# Shaping a minibinder against a MarR-type protein

Target, an HTH marR-type domain-containing protein from Sulfobacillus: MYILSYLLNQDVNLLSWEDQIDEQLFTIMDFLKPRNLSLPISLPHLAMLRWLYRNPVLSISMAAAYSEVSQPAMTQTAQKLEREGWIIRHRDENDQRVVWISLTAEGRKHVERVEAMQHERLRQLIENLSAEDKETLAQILAKIQQNVRQTL

Starting minibinder, 92 residues: SVVTPEVVEGLRRLAELLRAAGDPEARELEAEVERILADPERTTEKEAMEALQALAPYFLERGNQGSPAATEALRIVFRLGDMVFEEAQRQR

Computed backbone of the complex, before any changes:
């Protein structure tokens, strides 16, 4: 009884699309992950810097939400990056709960260096794809990307 | 073009705030904004985002120095960045 129920609900499709795609994304993302970089920041905080690179300005609460970290953790990271000269902060004059952050020119240069390295690695991964396959991949990823913003 | 009428309206307000500030950096940023406003149809996503990325730290710095315009400017920059990104996605 218990084993049959398991087979009918869980094991009919042992390699679900979610399981397949998860394995594929893990492999690709691990290859693209920055390595052997002389950066004064940890890898877990790089996601926050990439959100700041794509968004000219964010509040700390938004940066924390996008990076899936707590606001206290994001504040500590922001203080460290501010000391390094990579970001600048300003508390909103009309709402003291809002702290605006943006990359400095120096911080932007560092993020751009990391992005360039990752783009080169991505280019190597996809260079053998046809132009049609690249377009299809970009369209599919855009649909998924749209869902990420809706969840946040 | 990613510089829609709504983006143009926001950029005009930012230009007004930069003009009122009047310092040399504000004048350089105003010139960049006015260049986009002169030909929004030919402005790329990259060019629009680069301008907004230069505006953000300027207004953050001025806010830290007591400028009352910083709050309004930063909210506009945030909204315009979101609008430019969304429009670029729609056009792909």
């Amino acid at each position: 009884m218990y084993i049959l129920s398991y087979l009918l609900n869980q094991d009919v499709n042992l390699l679900s699309w979610e399981d397949q795609i998860d394995e594929q994304l893990f492999t690709i993302m691990d290859f693209l992950k920055p390595r052997n970089l002389s950066l004064p920041i940890s890898l877990p905080h790089l996601a926050m810097l990439r959100w700041l690179y794509r968004n000219p300005v964010l509040s700390i609460s938004m940066a924390a939400a996008y990076s899936e970290v707590s606001q206290p953790a994001m504040t500590q990271t922001a203080q460290k990056l501010e000391r390094e000269g990579w970001i600048i902060r300003h508390r909103d004059e009309n709402d003291q709960r809002v702290v605006w952050i943006s990359l400095t020119a120096e911080g932007r240069k560092h993020v751009e260096r990391v992005e360039a390295m990752q783009h080169e690695r991505l280019r190597q991964l996809i260079e053998n794809l046809s132009a049609e396959d690249k377009e299809t991949l970009a369209q599919i990823l855009a649909k998924i990307q749209q869902n990420v913003r809706q969840t946040l | 073009s990613v510089v829609t009428p709504e983006v143009v309206e926001g950029l005009r307000r930012l230009a007004e705030l930069l003009r009122a500030a009047g310092d040399p950096e504000a004048r350089e940023l105003e010139a960049e904004v006015e260049r986009i406003l002169a030909d929004p149809e030919r402005t790329t996503e990259k060019e629009a985002m680069e301008a907004l990325q230069a505006l953000a730290p300027y207004f953050l710095e001025r806010g830290n120095q007591g400028s009352p315009a910083a709050t309004e400017a930063l909210r506009i920059v945030f909204r315009l960045g979101d609008m430019v990104f969304e429009e670029a996605q729609r056009q792909r």

The site includes the target's Pro56–Leu58 loop, strands carrying Ile88, His90 and Trp100, a polar loop around Glu93, and a helix bearing Arg149. The binder meets it with helices 3 and 4. All structures and binding changes here are computed predictions, unconfirmed by measurement. Each round modifies the best design so far, called the parent sequence.

## Round 1

Problem: What does L60I+V77I do to the starting design?

Solution: The variant is predicted to bind more tightly and becomes the parent sequence. On helix 3, Ile60 keeps leucine's contacts with target Ile88, His90, Trp100, Ile101 and Ser102, and adds Arg89. On helix 4, Ile77 meets target Val57 as valine does. Isoleucine may fit these surfaces better, but neither substitution can be credited alone.

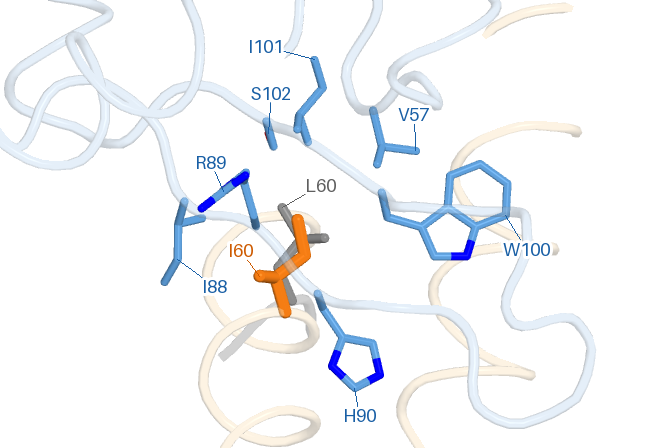
L60I, with the old side chain gray, the new one orange, and target residues including Ile88, His90 and Trp100 blue. The close-ups each come from a single predicted structure, whose polar contacts are dashed; the text counts only contacts that most of the models share.

## Round 2

Problem: How does the smaller, polar side chain of I60T fare?

Solution: It scores below the parent sequence. Thr60 hydrogen-bonds to target Ser102 but gives up Trp100 and Ile101, suggesting that the bond cannot repay the lost hydrophobic packing.

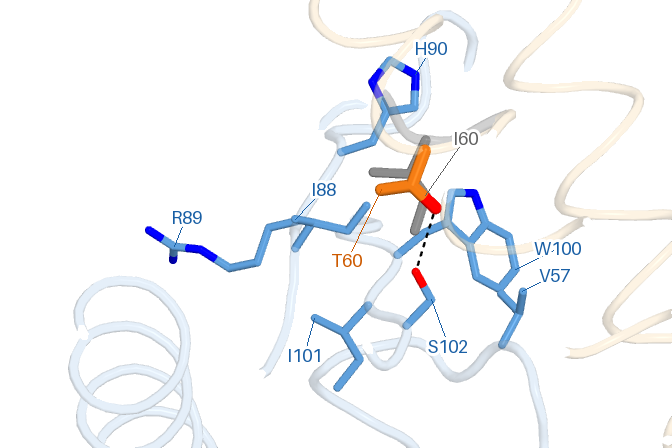
I60T beside target Ile88, Trp100, Ile101 and Ser102.

## Round 3

Problem: What follows from A56E on helix 3?

Solution: The variant is predicted to bind far more weakly. Binder Ala56 only grazes target Pro56, Val57 and Ser102. With glutamate, no reliable complex emerges, perhaps because a long, charged side chain cannot fit there.

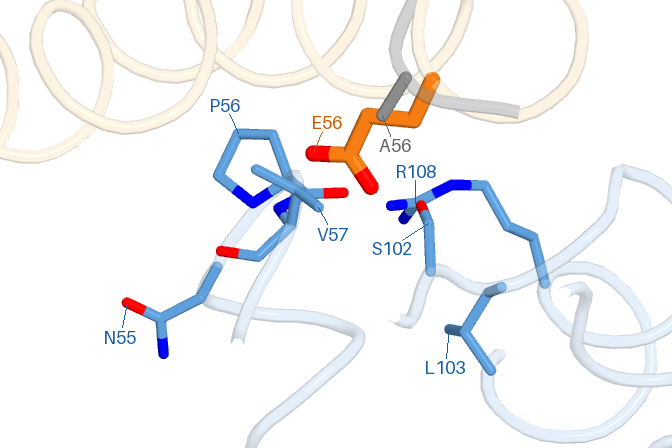
A56E superimposed on the parent's pose, near target Pro56, Val57 and Ser102.

## Round 4

Problem: How does I60A+T71I, which alters both helices, compare?

Solution: It scores far below the parent sequence, and its placement is uncertain. Alanine removes most of the side chain that covers the target's strands, while isoleucine lacks the hydroxyl with which Thr71 bonds to the backbone of target Glu93. Either loss could matter.

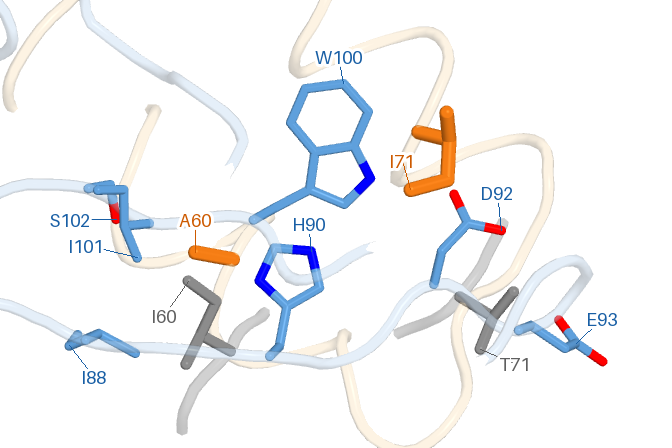
I60A+T71I with target Ile88, His90, Glu93 and Trp100.

## Round 5

Problem: What is the effect of A70I+L74V on helix 4?

Solution: This pair is predicted to bind far more weakly. Position 70 still only brushes target His90, and position 74 still meets target Trp100, but binder Ile60 loses Trp100 and Ile101. The cost may therefore lie in disturbed packing nearby.

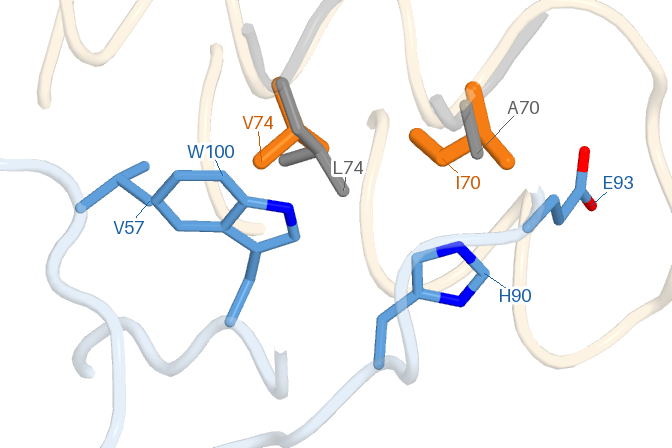
A70I+L74V near target His90 and Trp100.

## Round 6

Problem: What happens when helix 3 carries G63S+N64H?

Solution: The design scores far below the parent sequence and cannot be placed with confidence. Binder Gly63 lies close to target His90 and Glu93, while Asn64 hydrogen-bonds to His90 and the Arg89 backbone. Histidine may disrupt those bonds, or serine may crowd them.

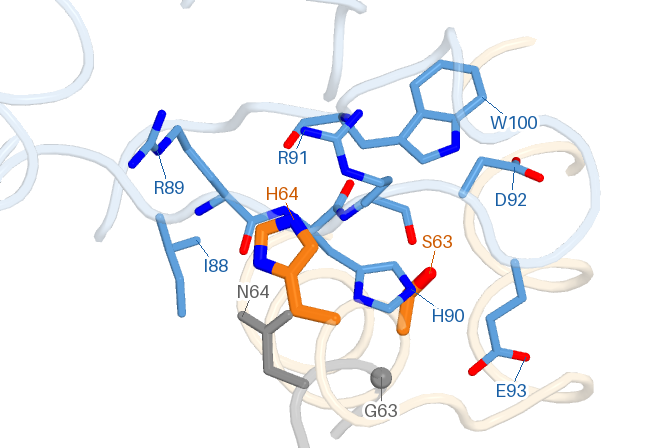
G63S+N64H superimposed on the parent's pose, beside target Arg89, His90 and Glu93.

## Round 7

Problem: How does L52Q+F85L affect predicted binding?

Solution: The variant is predicted to bind far more weakly. Gln52 on helix 3 keeps leucine's contact with target Pro56, but sets a polar amide against a nonpolar ring. On helix 4, Leu85 loses phenylalanine's contact with target Arg149 and merely skims Arg54 and Asn55. Both changes plausibly contribute.

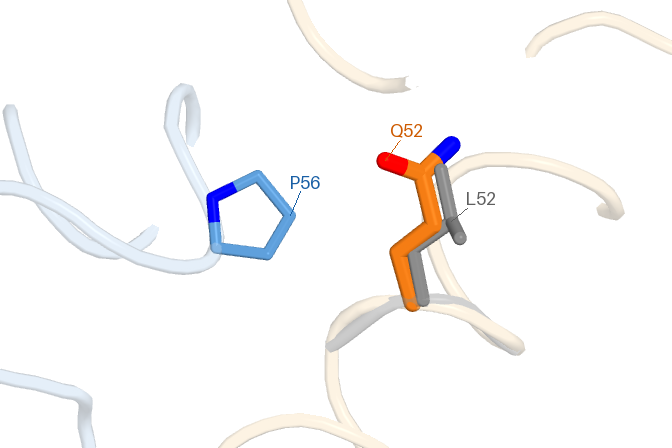
L52Q against target Pro56.

## Round 8

Problem: G81A adds one methyl group to helix 4. What results?

Solution: It scores far below the parent sequence, with no dependable binding arrangement. Binder Gly81 just reaches target Pro56, so the helix may pass too close to allow a side chain.

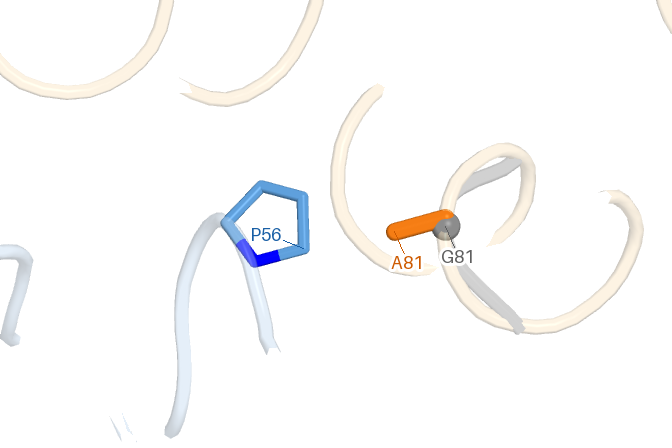
G81A superimposed on the parent's pose, next to target Pro56.

## Round 9

Problem: Where does A56Q+N64H stand?

Solution: It is predicted to bind far more weakly, and the complex is uncertain. Glutamine may crowd the space Ala56 occupies beside target Pro56, while histidine again replaces the amide that bonds to target Arg89 and His90. Their effects cannot be separated.

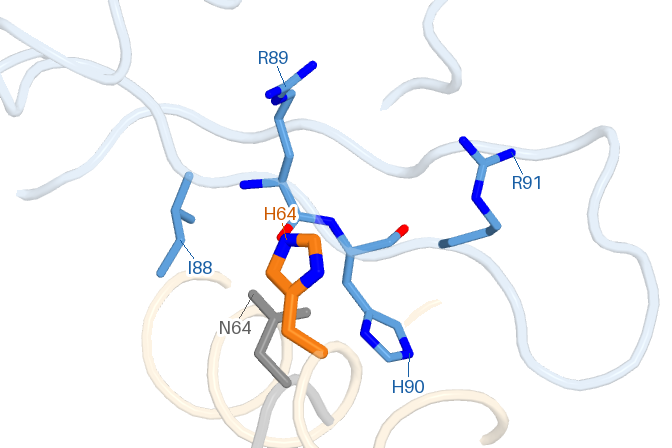
N64H superimposed on the parent's pose, along target Ile88 to Arg91.

## Round 10

Problem: What does removing a charge from helix 3 with E61I do?

Solution: The variant scores about level with the parent sequence, which is retained. Both side chains only graze target Ile88, so extra hydrophobicity seems to find little use. Binder Ile60 loses its contact with target Trp100 without evident cost.

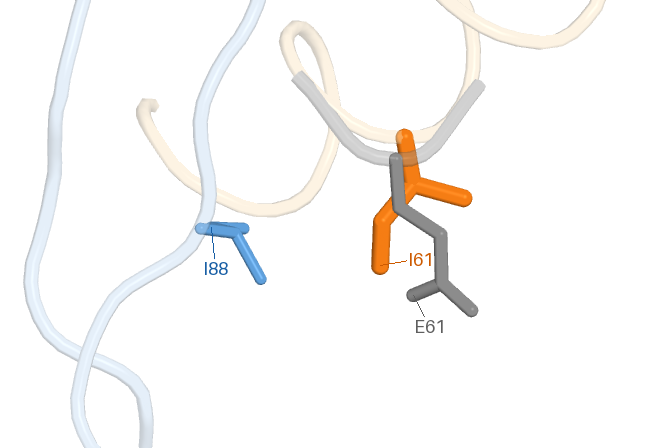
E61I beside target Ile88.

## Round 11

Problem: How does the hydrophobic pair L74F+I77V perform?

Solution: It is predicted to bind far more weakly and has no trustworthy pose. In the parent sequence, Leu74 rests on target Trp100 and Ile77 on target Val57. The starting design accommodates Val77, which casts suspicion on the bulky phenylalanine without isolating it.

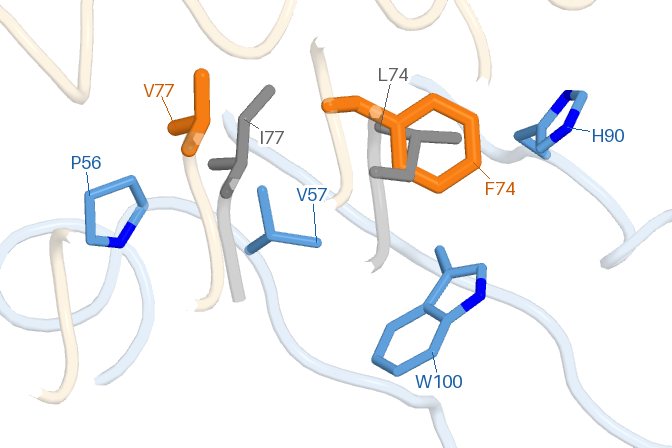
L74F+I77V with target Val57 and Trp100.

## Round 12

Problem: T71S removes one methyl group from helix 4. What results?

Solution: The variant scores above the parent sequence and replaces it. Thr71 bonds to the backbone of target Glu93. Ser71 hydrogen-bonds to target Asp92 and Asn94, makes a backbone hydrogen bond with Glu93, and nestles against Glu93 and Asn94. The smaller residue probably settles more easily into this polar loop.

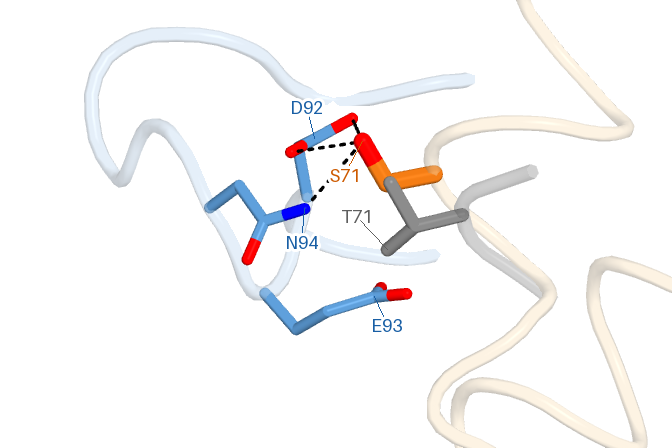
T71S at target Asp92, Glu93 and Asn94.

## Round 13

Problem: What comes of F78K+E86W, both on helix 4?

Solution: The pair is predicted to bind more tightly and is carried forward. Lys78 keeps phenylalanine's contacts with target Leu58 and Met62 and adds Val57, presumably through its hydrocarbon stem. Where Glu86 hardly reaches target Arg149, Trp86 lies across Gln145, Gln146 and Arg149. That broader contact may explain the gain, though neither substitution is tested alone.

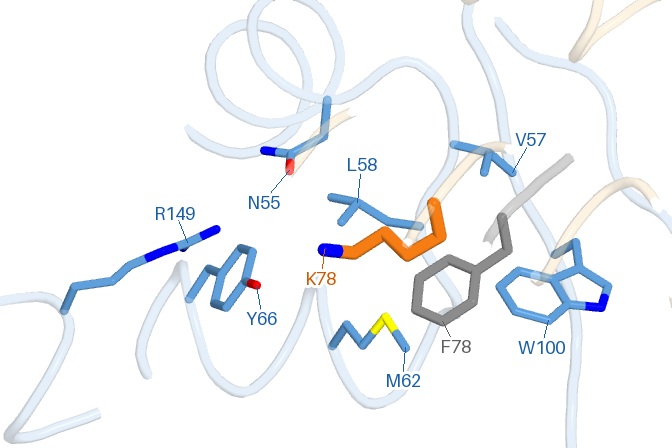
F78K among target residues including Val57, Leu58 and Met62.

## Round 14

Problem: How does G63L+I77V compare?

Solution: It scores below the parent sequence. Unlike glycine, Leu63 presses against target His90, Asp92 and Trp100, and Val77 still meets Val57. Binder Arg75 gains a salt bridge to target Asp95, and Ala56 shifts from target Pro56 to Val57. However, binder Ile60 and Asn64 both lose hold of target Arg89, which may outweigh the additions.

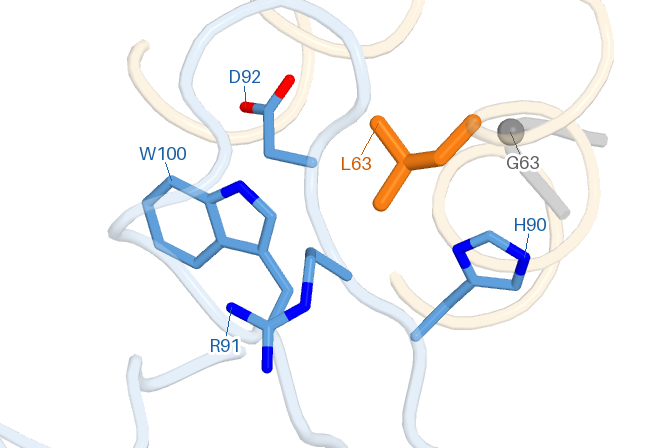
G63L near target His90, Asp92 and Trp100.

## Round 15

Problem: What happens when I60E introduces a negative charge?

Solution: The variant is predicted to bind far more weakly. It adopts a different pose, with Glu60 forming a salt bridge to target Arg149. The largely nonpolar patch that Ile60 covers apparently cannot accommodate a carboxylate.

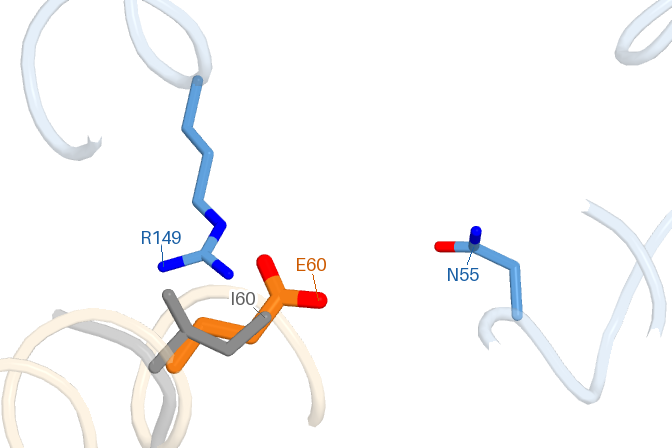
I60E with target Asn55 and Arg149, the parent superimposed on the variant's pose.

## Round 16

Problem: What is the net effect of N64A+A70R?

Solution: The design scores below the parent sequence. Ala70 offers only a backbone hydrogen bond with target Glu93, whereas Arg70 forms a salt bridge there and bonds to His90. Binder Glu61 also gains contact with target Ile88. Yet Ala64 loses asparagine's bonds to target Arg89 and His90, and binder Ser71 releases Glu93. The gains seem insufficient to compensate.

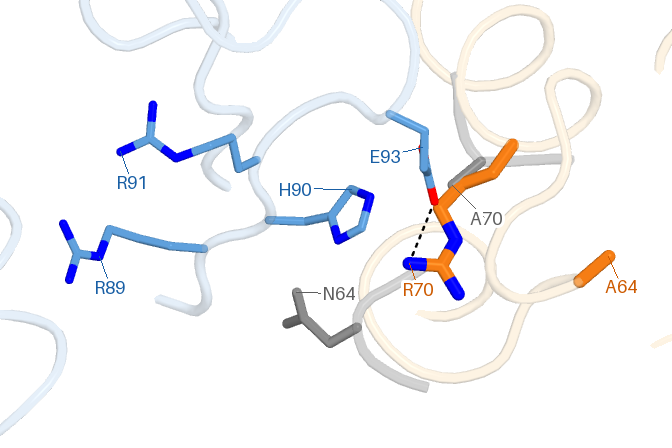
N64A+A70R beside target Arg89, His90 and Glu93.

## Round 17

Problem: How does the binder respond to A56V?

Solution: It scores about the same as the parent sequence and is not adopted. Val56 keeps target Pro56 and adds Val57, while binder Ala70 and Ile77 gain target His90 and Pro56, respectively. Meanwhile, binder Gln53 loses its hydrogen bonds to target Tyr53 and Arg108, and Ile60 loses target Arg89. These changes appear to cancel.

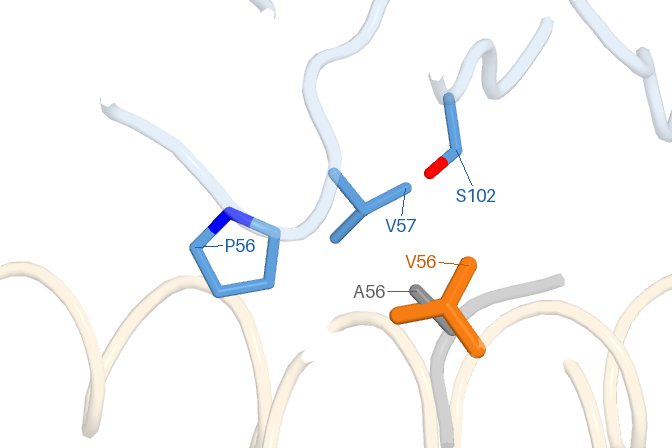
A56V with target Pro56, Val57 and Ser102.

## Round 18

Problem: What does A56M+N64Q do?

Solution: This variant is predicted to bind far more weakly, and it sits differently on the target. Position 56 trades target Pro56 for Leu58 and Trp100. Gln64 still bonds to target His90 but lacks asparagine's bond to the Arg89 backbone. Either longer side chain could displace helix 3.

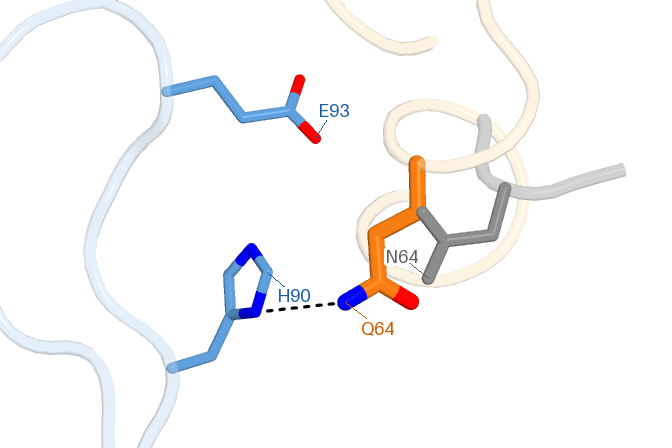
N64Q with target His90 and Glu93, the parent superimposed on the variant's pose.

## What this target wants from a binder

The best design carries L60I+T71S+V77I+F78K+E86W. It is predicted to bind far more tightly than the starting design, with a confidently modelled interface.

Final sequence: SVVTPEVVEGLRRLAELLRAAGDPEARELEAEVERILADPERTTEKEAMEALQALAPYFIERGNQGSPAASEALRIIKRLGDMVFWEAQRQR

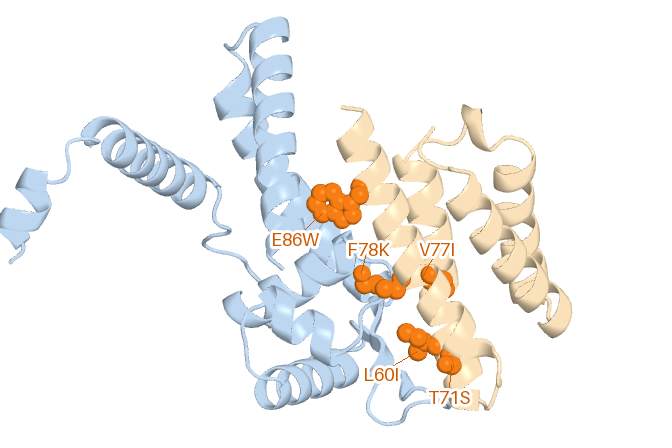
The final complex, with the target pale blue, the binder pale orange, and side chains that differ from the start as orange spheres.

On binder helix 3, the predictions favor hydrophobic Ile60 over the target's strands and Asn64 hydrogen-bonded to target Arg89 and His90. Binder Met49, Leu52 and Gln53 gather around target Pro56, with alanine or valine suiting position 56.

On helix 4, they favor small, polar Ser71 at the target's Asp92–Asn94 loop, with Leu74 and Arg75 against target Trp100 and Arg75 also pairing with Asp92. The best design further supplies aliphatic surface from Ile77 and Lys78 around target Val57, and the broad ring of Trp86 against target Gln145, Gln146 and Arg149.

The predictions argue against polar or charged residues at binder position 60, long side chains at 56, and even alanine in place of Gly81. Paired substitutions also suggest keeping Leu52, Gly63, Asn64 and Leu74. New contacts appear to offer little when they come at the expense of existing hydrogen bonds.